User: The target is the TRAM domain of ribosomal protein uS12 methylthiotransferase RimO from Ralstonia nicotianae.

Target sequence: QRKVGKTLRVLVDEVNQDGGIGRSSADAPEIDGLVYIAPPSKPYKRYKAGDFVSVKITGADGHDLWGEV

Starting antibody Fv, numbered sequentially along each chain: VH: QVQLQESGGGLVQPRGSLKLSCAASGFTFSSYSMNWVRQAPGKGLEWVARINSPSYDYATYYADSVRDRFTISRDDSQSMLYLQMNNLKTEDTGIYYCVRFWIRGAKSYWGQGTTLTVSS VL: DIQLTQSPSSLAVSAGEKVTMNCKSSQNLFYEKIERYLLAWYRQKPGQSPKLLIYWASNRSSGVPDRFTGSGSGTDFTLTISSVQAEDLAVYYCKQDLSDVTFGGGTKLEIK

A model of the two together, with the target as the first chain:
């Protein structure tokens, strides 16, 4: 909840046509859930597994966060 | 808020054709894959088709039961999803839902459905 | 394709009772990349579209009351409603997201 509106650096674990799933970087170890990442709004914003991306957090559900690049 | 509104259902004779529409709002439609899921009367849910976003080359996928008869398409400038259904069979009767899934099913957004009846 | 078998096909209980329903998958649903079982539960009330209750076996979706609990692992998954209420009259479906989304056949819950 308190992370909504903030930007986190996220290591992408998986990406497909429906978006991405990742984990917050070691810089935010208190986050123990996953970060769900919206699919790219433009082709040039496409991200892949293994990337670190900046994710603006737009929601939370339990320990998990949602956001967009 | 994400909203999905299906339309275009109706009564059609076997071997007939019909085109379903889904109007989307409340999200950047062009970013997302879109799906059709159907439900025969008194039966369970069956995934029908998916069309990917432009970022994934608009790739299309179909359930075996509808392959070569149904065509999924989209118009991103109007935020519209379509399902062209040809050579309809009575087993195609049901409610058709427009659906957006998050990755690996973490969330989903469903319209209220539109009903297709295929009857002689 | 991954087959999902739900049981029982229907059941009737009184309000306040505990309900358990099952979903069995033809394949292990564990997804190593995120270390989760990709099994979801949906509720479909009469005349309404399906609503997601539980994702990834045990994660309660936003706004879902805590009387709904998902559990299980491997191929065997359970939805439990700890104290059934009248609005829980619905058909409940499981869905897998590991390969080519498929749904179970449903469990119809009636309230006496």
């Amino acid at each position: 909840q308190r992370k909504v509106g903030k930007t986190l650096r996220v290591l992408v674990d998986e990406v497909n046509q429906d978006g991405g799933i990742g984990r917050s970087s070691a810089d935010a170890p208190e986050i123990d859930g996953l970060v769900y990442i919206a699919p790219p709004s433009k082709p040039y914003k496409r991200y892949k597994a293994g990337d670190f991306v900046s994710v603006k957090i737009t929601g939370a559900d339990g320990h998990d966060l949602w956001g967009e690049v | 808020q994400v909203q999905l509104q299906e339309s275009g259902g109706g009564l059609v004779q076997p071997r007939g054709s019909l085109k379903l529409s889904c109007a989307a709002s409340g999200f950047t439609f062009s970013s997302y894959s879109m799906n059709w899921v159907r439900q025969a009367p008194g039966k369970g849910l069956e995934w029908v088709a998916r069309i990917n976003s432009p970022s994934y080359d608009y790739a299309t996928y179909y359930a075996d039961s509808v392959r070569d008869r149904f065509t999924i398409s989209r118009d991103d400038s109007q935020s519209m999803l379509y399902l062209q259904m040809n050579n309809l069979k009575t087993e195609d009767t049901g409610i058709y839902y427009c659906v957006r899934f998050w990755i690996r099913g973490a969330k989903s957004y469903w319209g209220q459905g539109t009903t297709l009846t295929v009857s002689s | 394709d991954i087959q999902l078998t739900q049981s029982p096909s229907s059941l009737a209980v009184s309000a306040g009772e505990k309900v358990t329903m099952n979903c069995k998958s033809s394949q292990n649903l564990f997804y190593e990349k995120i270390e989760r079982y990709l099994l979801a539960w949906y509720r479909q009330k009469p005349g309404q579209s399906p609503k997601l209750l539980i994702y990834w076996a045990s994660n309660r979706s936003s706004g879902v009351p805590d009387r709904f609990t998902g559990s299980g692992s491997g191929t065997d998954f359970t939805l439990t409603i700890s104290s059934v209420q009248a609005e829980d009259l619905a058909v409940y479906y499981c869905k897998q997201d590991l390969s080519d989304v498929t749904f179970g056949g449903g469990t119809k819950l009636e309230i006496k």

All structures and binding outcomes here are computed predictions, with no measurements behind them.

What is heavy Y32T predicted to do to the strength of the complex?

Advisor: It weakens it greatly in the model. Heavy Y32, in CDR-H1, rests against P39 in a target loop, and with threonine there is no reliable binding pose. Aromatic rings pair well with proline, and threonine probably lacks the reach and surface to substitute. The starting design remains the template.

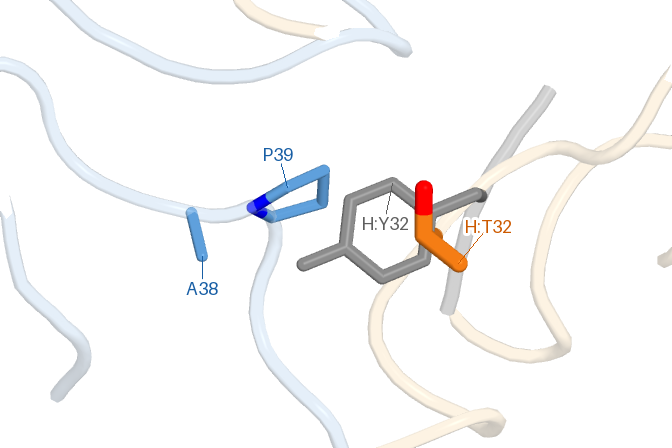
Heavy Y32T near target A38 and P39, with the old side chain gray, the new one orange and the target's residues blue. Here and below, any dashes link polar atoms that lie close in one sampled model; the description keeps to bonds found in a majority of the models.

User: Is the heavy Y56N candidate predicted to improve on the template?

Advisor: No, it is a large step backward. In CDR-H2, heavy Y56 lies against target N16, Q17 and R46 and hydrogen-bonds to the N16 backbone. The asparagine candidate cannot be placed with confidence. Asparagine can hydrogen-bond too, but is shorter and has no broad ring to cover this loop.

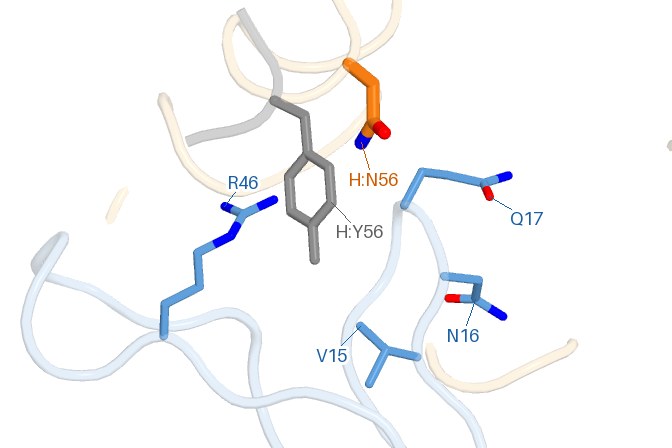
Heavy Y56N with target V15, N16, Q17 and R46.

User: Is light Y31H favourable or unfavourable for predicted binding?

Advisor: Neither; it looks neutral. Light Y31, in CDR-L1, presses against target E14 and hydrogen-bonds to it. Histidine keeps the bond, although both it and light K33 lose their packing on E14. Retaining a donor for the carboxylate may be enough. The template keeps tyrosine.

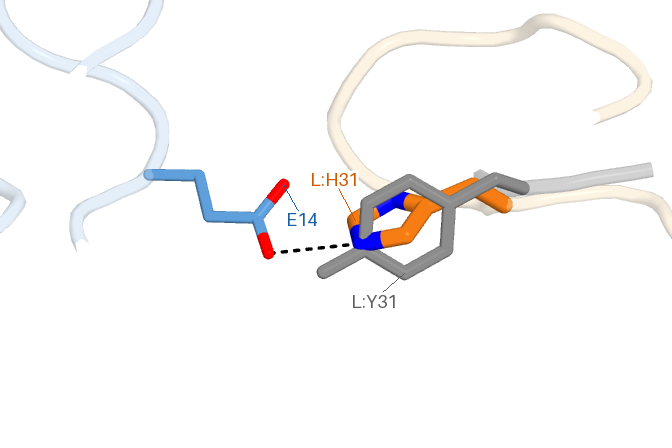
Light Y31H beside target E14.

User: Does heavy S33R weaken the modelled interaction with the target?

Advisor: Yes, severely. Heavy S33, in CDR-H1, nestles against target Q17 and hydrogen-bonds to its backbone. With arginine, the model finds no convincing arrangement of the complex. A long, charged side chain probably cannot fit where serine approaches so closely.

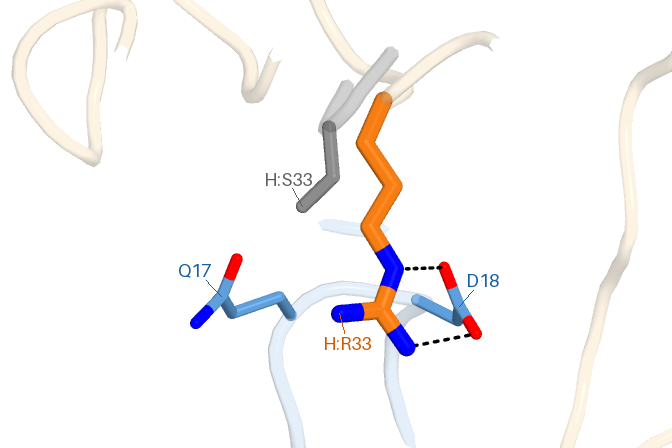
Heavy S33R with target Q17 and D18.

User: What does light R36K do to the computed strength of the complex?

Advisor: Nothing notable. This CDR-L1 arginine only grazes target L34, and lysine makes no lasting contact. The substitution preserves the positive charge and gives up very little, which fits the result. It is not carried forward.

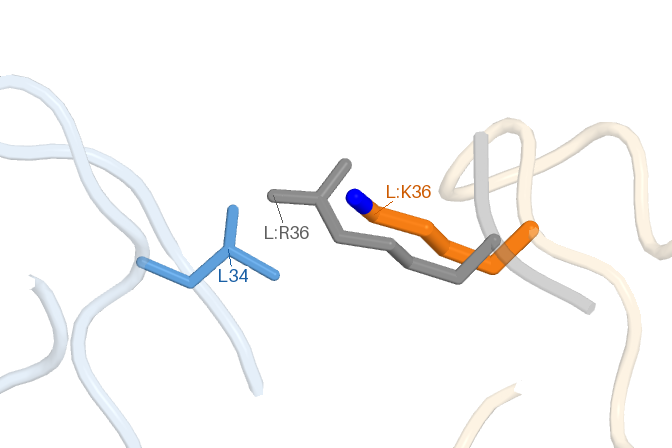
Light R36K near target L34.

User: Is heavy Y32V expected to be an improvement on the template?

Advisor: No, a step backward. Where tyrosine sits firmly on target P39, valine only brushes P39 and Q17, and heavy R50 loses its packing against Q17. Valine costs less than threonine, perhaps because it is more hydrophobic, but it seems too short to replace the ring.

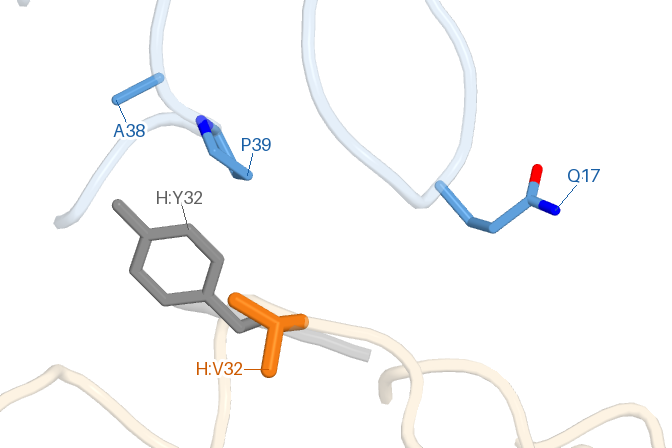
Heavy Y32V with target Q17, A38 and P39.

User: Do the predictions make heavy F101Y favourable or unfavourable for binding?

Advisor: Favourable. The substitution adds a hydroxyl to a ring in CDR-H3, yet both residues merely skim target D18, and light K33 loses its packing on target E14. The contacts do not explain the gain. This candidate becomes the template, so heavy Y101 is carried forward.

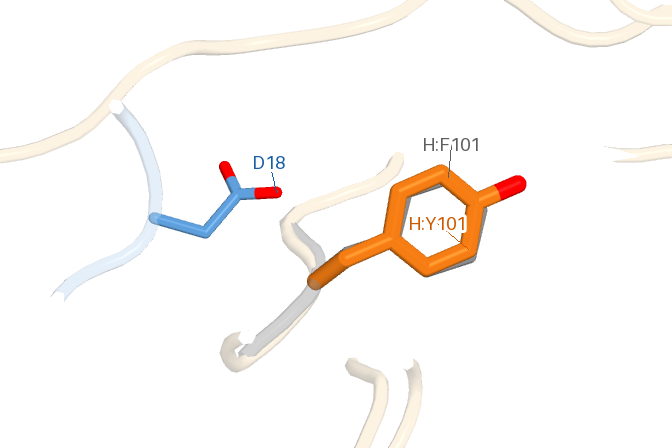
Heavy F101Y near target D18.

User: Is heavy Y56S predicted to weaken the interaction?

Advisor: Yes, by a wide margin. In the current template, heavy Y56 covers target N16 and Q17 and still bonds to the N16 backbone. Serine, like asparagine, leaves the pose uncertain. A hydroxyl on such a short side chain apparently cannot make up for the missing aromatic surface.

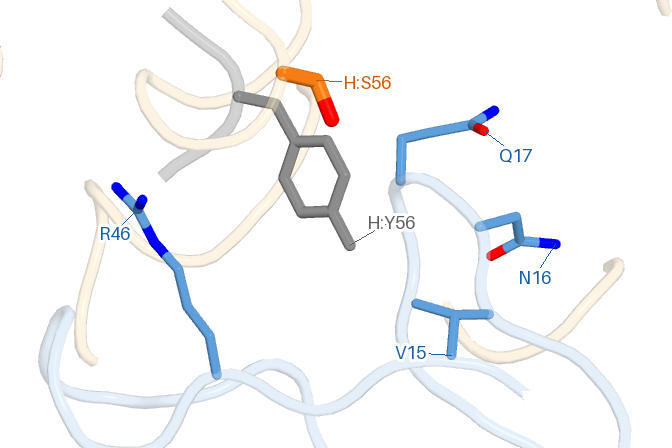
Heavy Y56S with target V15, N16, Q17 and R46.

User: How does heavy S31N affect the modelled strength of the complex?

Advisor: It weakens it. Heavy S31, in CDR-H1, hydrogen-bonds to the backbone of target P40. Asparagine loses that bond and leans on target S41, while light Y55 gains a bond to target Y36. The trade suggests that serine's short hydroxyl is better placed for this backbone than a longer amide.

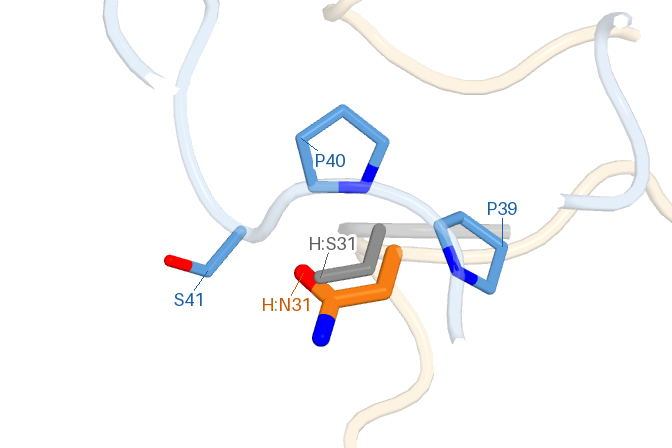
Heavy S31N with target P39, P40 and S41.

User: Is the heavy S33T candidate predicted to do better than the template?

Advisor: No, it does worse. Serine in this template contacts target Q17 without the earlier hydrogen bond. Threonine keeps the contact and restores the backbone bond, and light K33 regains its packing on target E14. These gains do not explain the decline. Taken with arginine, the result may mean that even an extra methyl is awkward here.

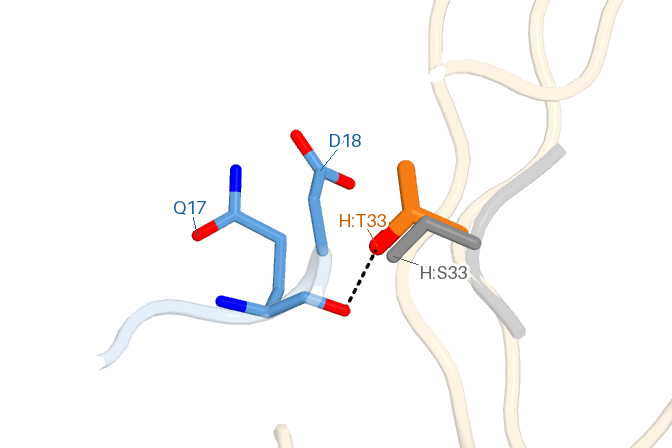
Heavy S33T with target Q17 and D18.

User: For predicted binding, is light E35D favourable or unfavourable?

Advisor: Neither; it makes little difference. Light E35, in CDR-L1, has only a glancing contact with target R23, and the shorter aspartate has no persistent contact. Elsewhere, light Y55 picks up a hydrogen bond to target Y36. Despite their opposite charges, the glutamate and arginine seem to contribute little as a pair. Glutamate stays.

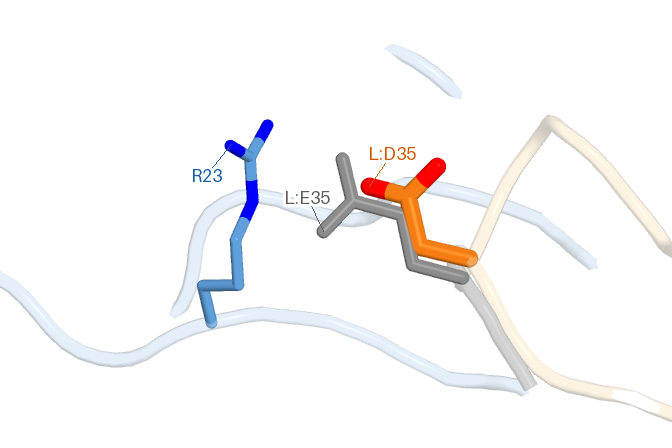
Light E35D near target R23.

User: Does light K33W weaken the computed interaction between binder and target?

Advisor: Yes, greatly. The CDR-L1 lysine lightly touches target D13, E14 and R23, whereas tryptophan presses against D13 and E14. It removes a positive charge beside these acids and puts a bulky, largely nonpolar ring against them, which plausibly costs more than the closer contact returns.

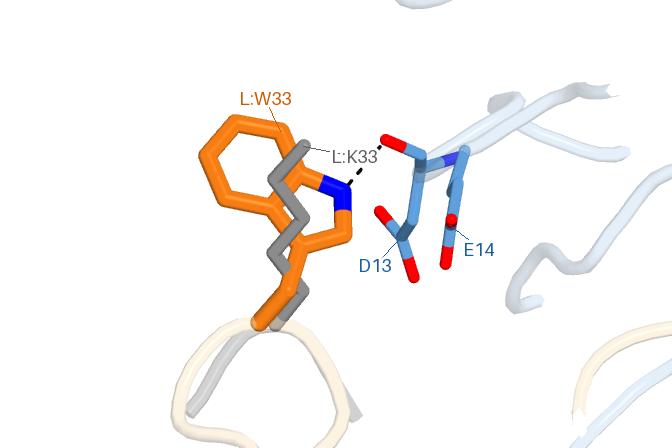
Light K33W with target D13 and E14.

User: What is light S61D expected to do to the strength of the complex?

Advisor: Weaken it. The CDR-L2 serine is just within reach of target D61, so the new aspartate brings negative charges together, and repulsion is the likely cause. Heavy S31 also loses its bond to the target P40 backbone, although heavy R104 gains packing on target E14.

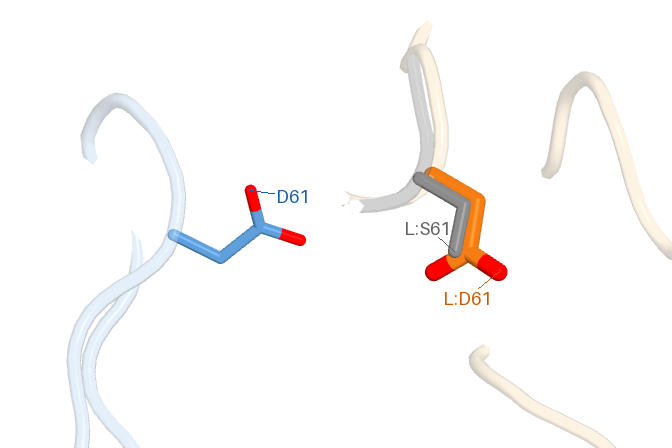
Light S61D beside target D61.

User: Do the predictions rate light R60L as an improvement on the template?

Advisor: No, roughly equal. At this CDR-L2 position, arginine and leucine are both only marginally in contact with target D61, and light Y55 gains a hydrogen bond to target Y36. The arginine forms no salt bridge, so its charge probably adds little. The template is unchanged.

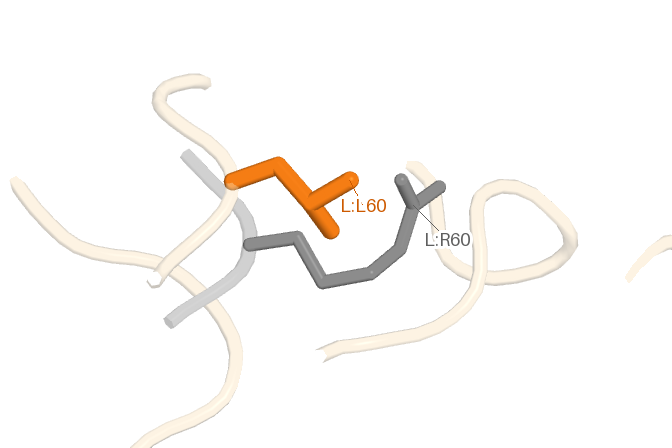
Light R60L, with no target residue close enough to be drawn.

User: Is light Y55H favourable or unfavourable for binding in the model?

Advisor: Neither; it comes out about even. In the template, this framework tyrosine makes only faint contact with target Y36, D61 and D64. Histidine hydrogen-bonds to target Y36. That bond brings no clear benefit, and either polar ring seems acceptable, so tyrosine is kept.

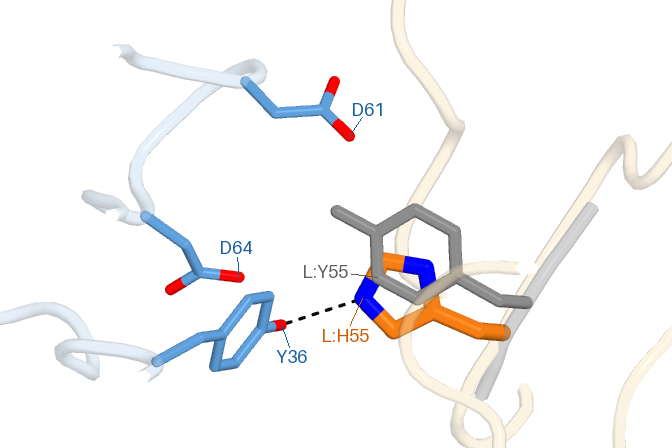
Light Y55H with target Y36, D61 and D64.

User: Is light I34W expected to weaken the interaction with the target?

Advisor: Yes, it weakens it. Light I34, in CDR-L1, fits against the hydrophobic target residues I21 and L34. Tryptophan keeps those contacts, spreads onto target D13, G22 and R23, and hydrogen-bonds to E14. Light K33 also gains packing and a bond to the backbone at target D13, and light Y55 bonds to the target D61 backbone.

The added contacts do not account for the loss. Possibly the ring overfills a patch suited to isoleucine and shields charged groups from water.

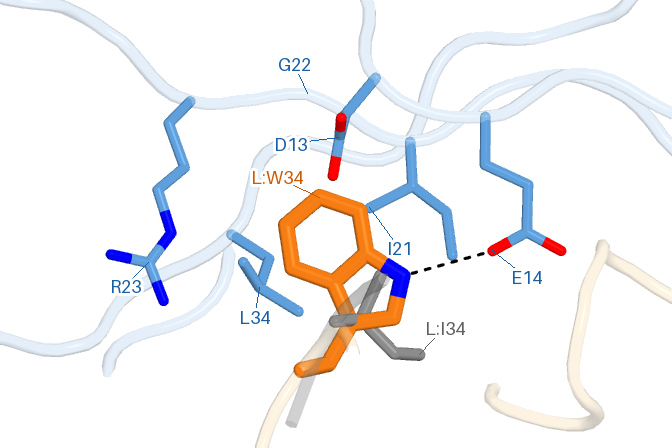
Light I34W with target D13, E14, I21, G22, R23 and L34.

User: What effect does heavy Y32S have on the predicted strength of the complex?

Advisor: It weakens it sharply. The tyrosine ring that lies on target P39 is gone, and no dependable pose emerges. Serine, threonine and valine all fall short, with the polar pair faring worst, which points to a need for a broad, mostly nonpolar face against the proline.

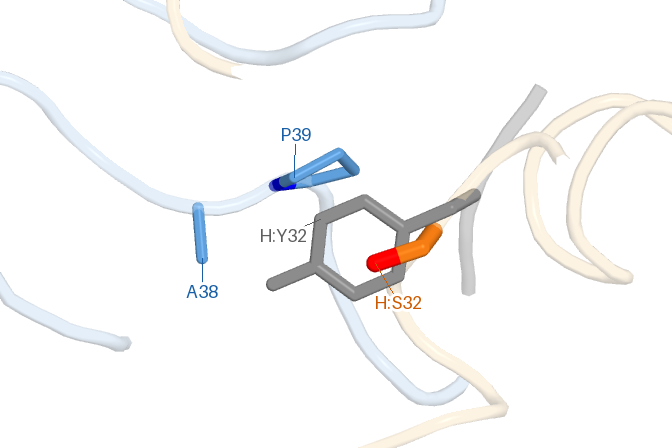
Heavy Y32S near target A38 and P39.

User: Is heavy Y56W predicted to be an improvement on the template?

Advisor: Yes, an improvement. Tryptophan gives up tyrosine's hydrogen bond to the target N16 backbone, but stays against N16 and Q17 and extends onto V15. Given the losses with asparagine and serine, aromatic coverage appears to matter more here than that bond. This candidate becomes the template.

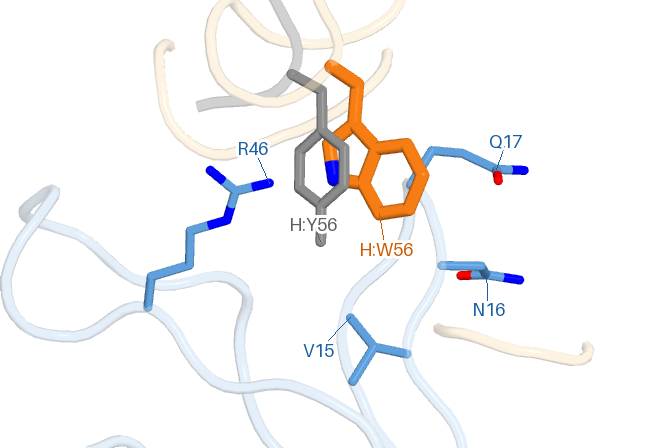
Heavy Y56W with target V15, N16, Q17 and R46.

User: Which design comes out best overall?

Advisor: The one carrying heavy Y56W/F101Y, with the light chain unchanged. It is predicted to bind better than the starting design, and its modelled interface is moderately confident.

Final sequence: VH: QVQLQESGGGLVQPRGSLKLSCAASGFTFSSYSMNWVRQAPGKGLEWVARINSPSWDYATYYADSVRDRFTISRDDSQSMLYLQMNNLKTEDTGIYYCVRYWIRGAKSYWGQGTTLTVSS VL: DIQLTQSPSSLAVSAGEKVTMNCKSSQNLFYEKIERYLLAWYRQKPGQSPKLLIYWASNRSSGVPDRFTGSGSGTDFTLTISSVQAEDLAVYYCKQDLSDVTFGGGTKLEIK

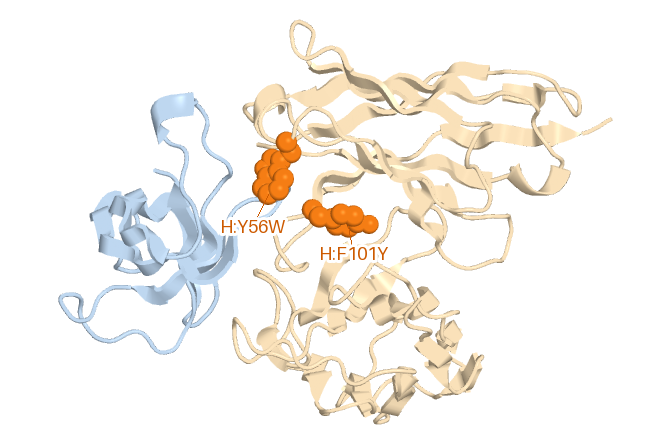
The whole final complex, with the target pale blue, the binder pale orange and the side chains that differ from the start as orange spheres.

User: What does this target want from a binder?

Advisor: The predictions favour large aromatics at heavy 32 and 56: tyrosine against target P39, and tryptophan across target V15, N16 and Q17. They favour small serines at heavy 31 and 33, which bond to the target backbone at P40 and Q17, and tyrosine at heavy 101, for reasons that remain unclear.

CDR-H3 supplies much of the modelled interface, though its main contact residues are untested by substitution. Heavy I103 lies along target E14 to I21 and forms a backbone hydrogen bond with D18. Heavy W102 contacts target Y36 and W66, while heavy R104 and K107 form salt bridges with target E14 and D61 respectively.

On the light chain, the predictions favour a hydrogen-bond donor at 31 for target E14, lysine over tryptophan at 33, and a compact hydrophobic residue at 34, which joins light W56 against target I21 and L34. Light 35, 36, 55 and 60 tolerate the substitutions tried, without gain.

The predictions argue against shrinking heavy 32 or 56, enlarging heavy 31 or 33, putting tryptophan at light 33 or 34, and placing an acid at light 61 beside target D61. Extra contacts alone do not reliably improve predicted binding.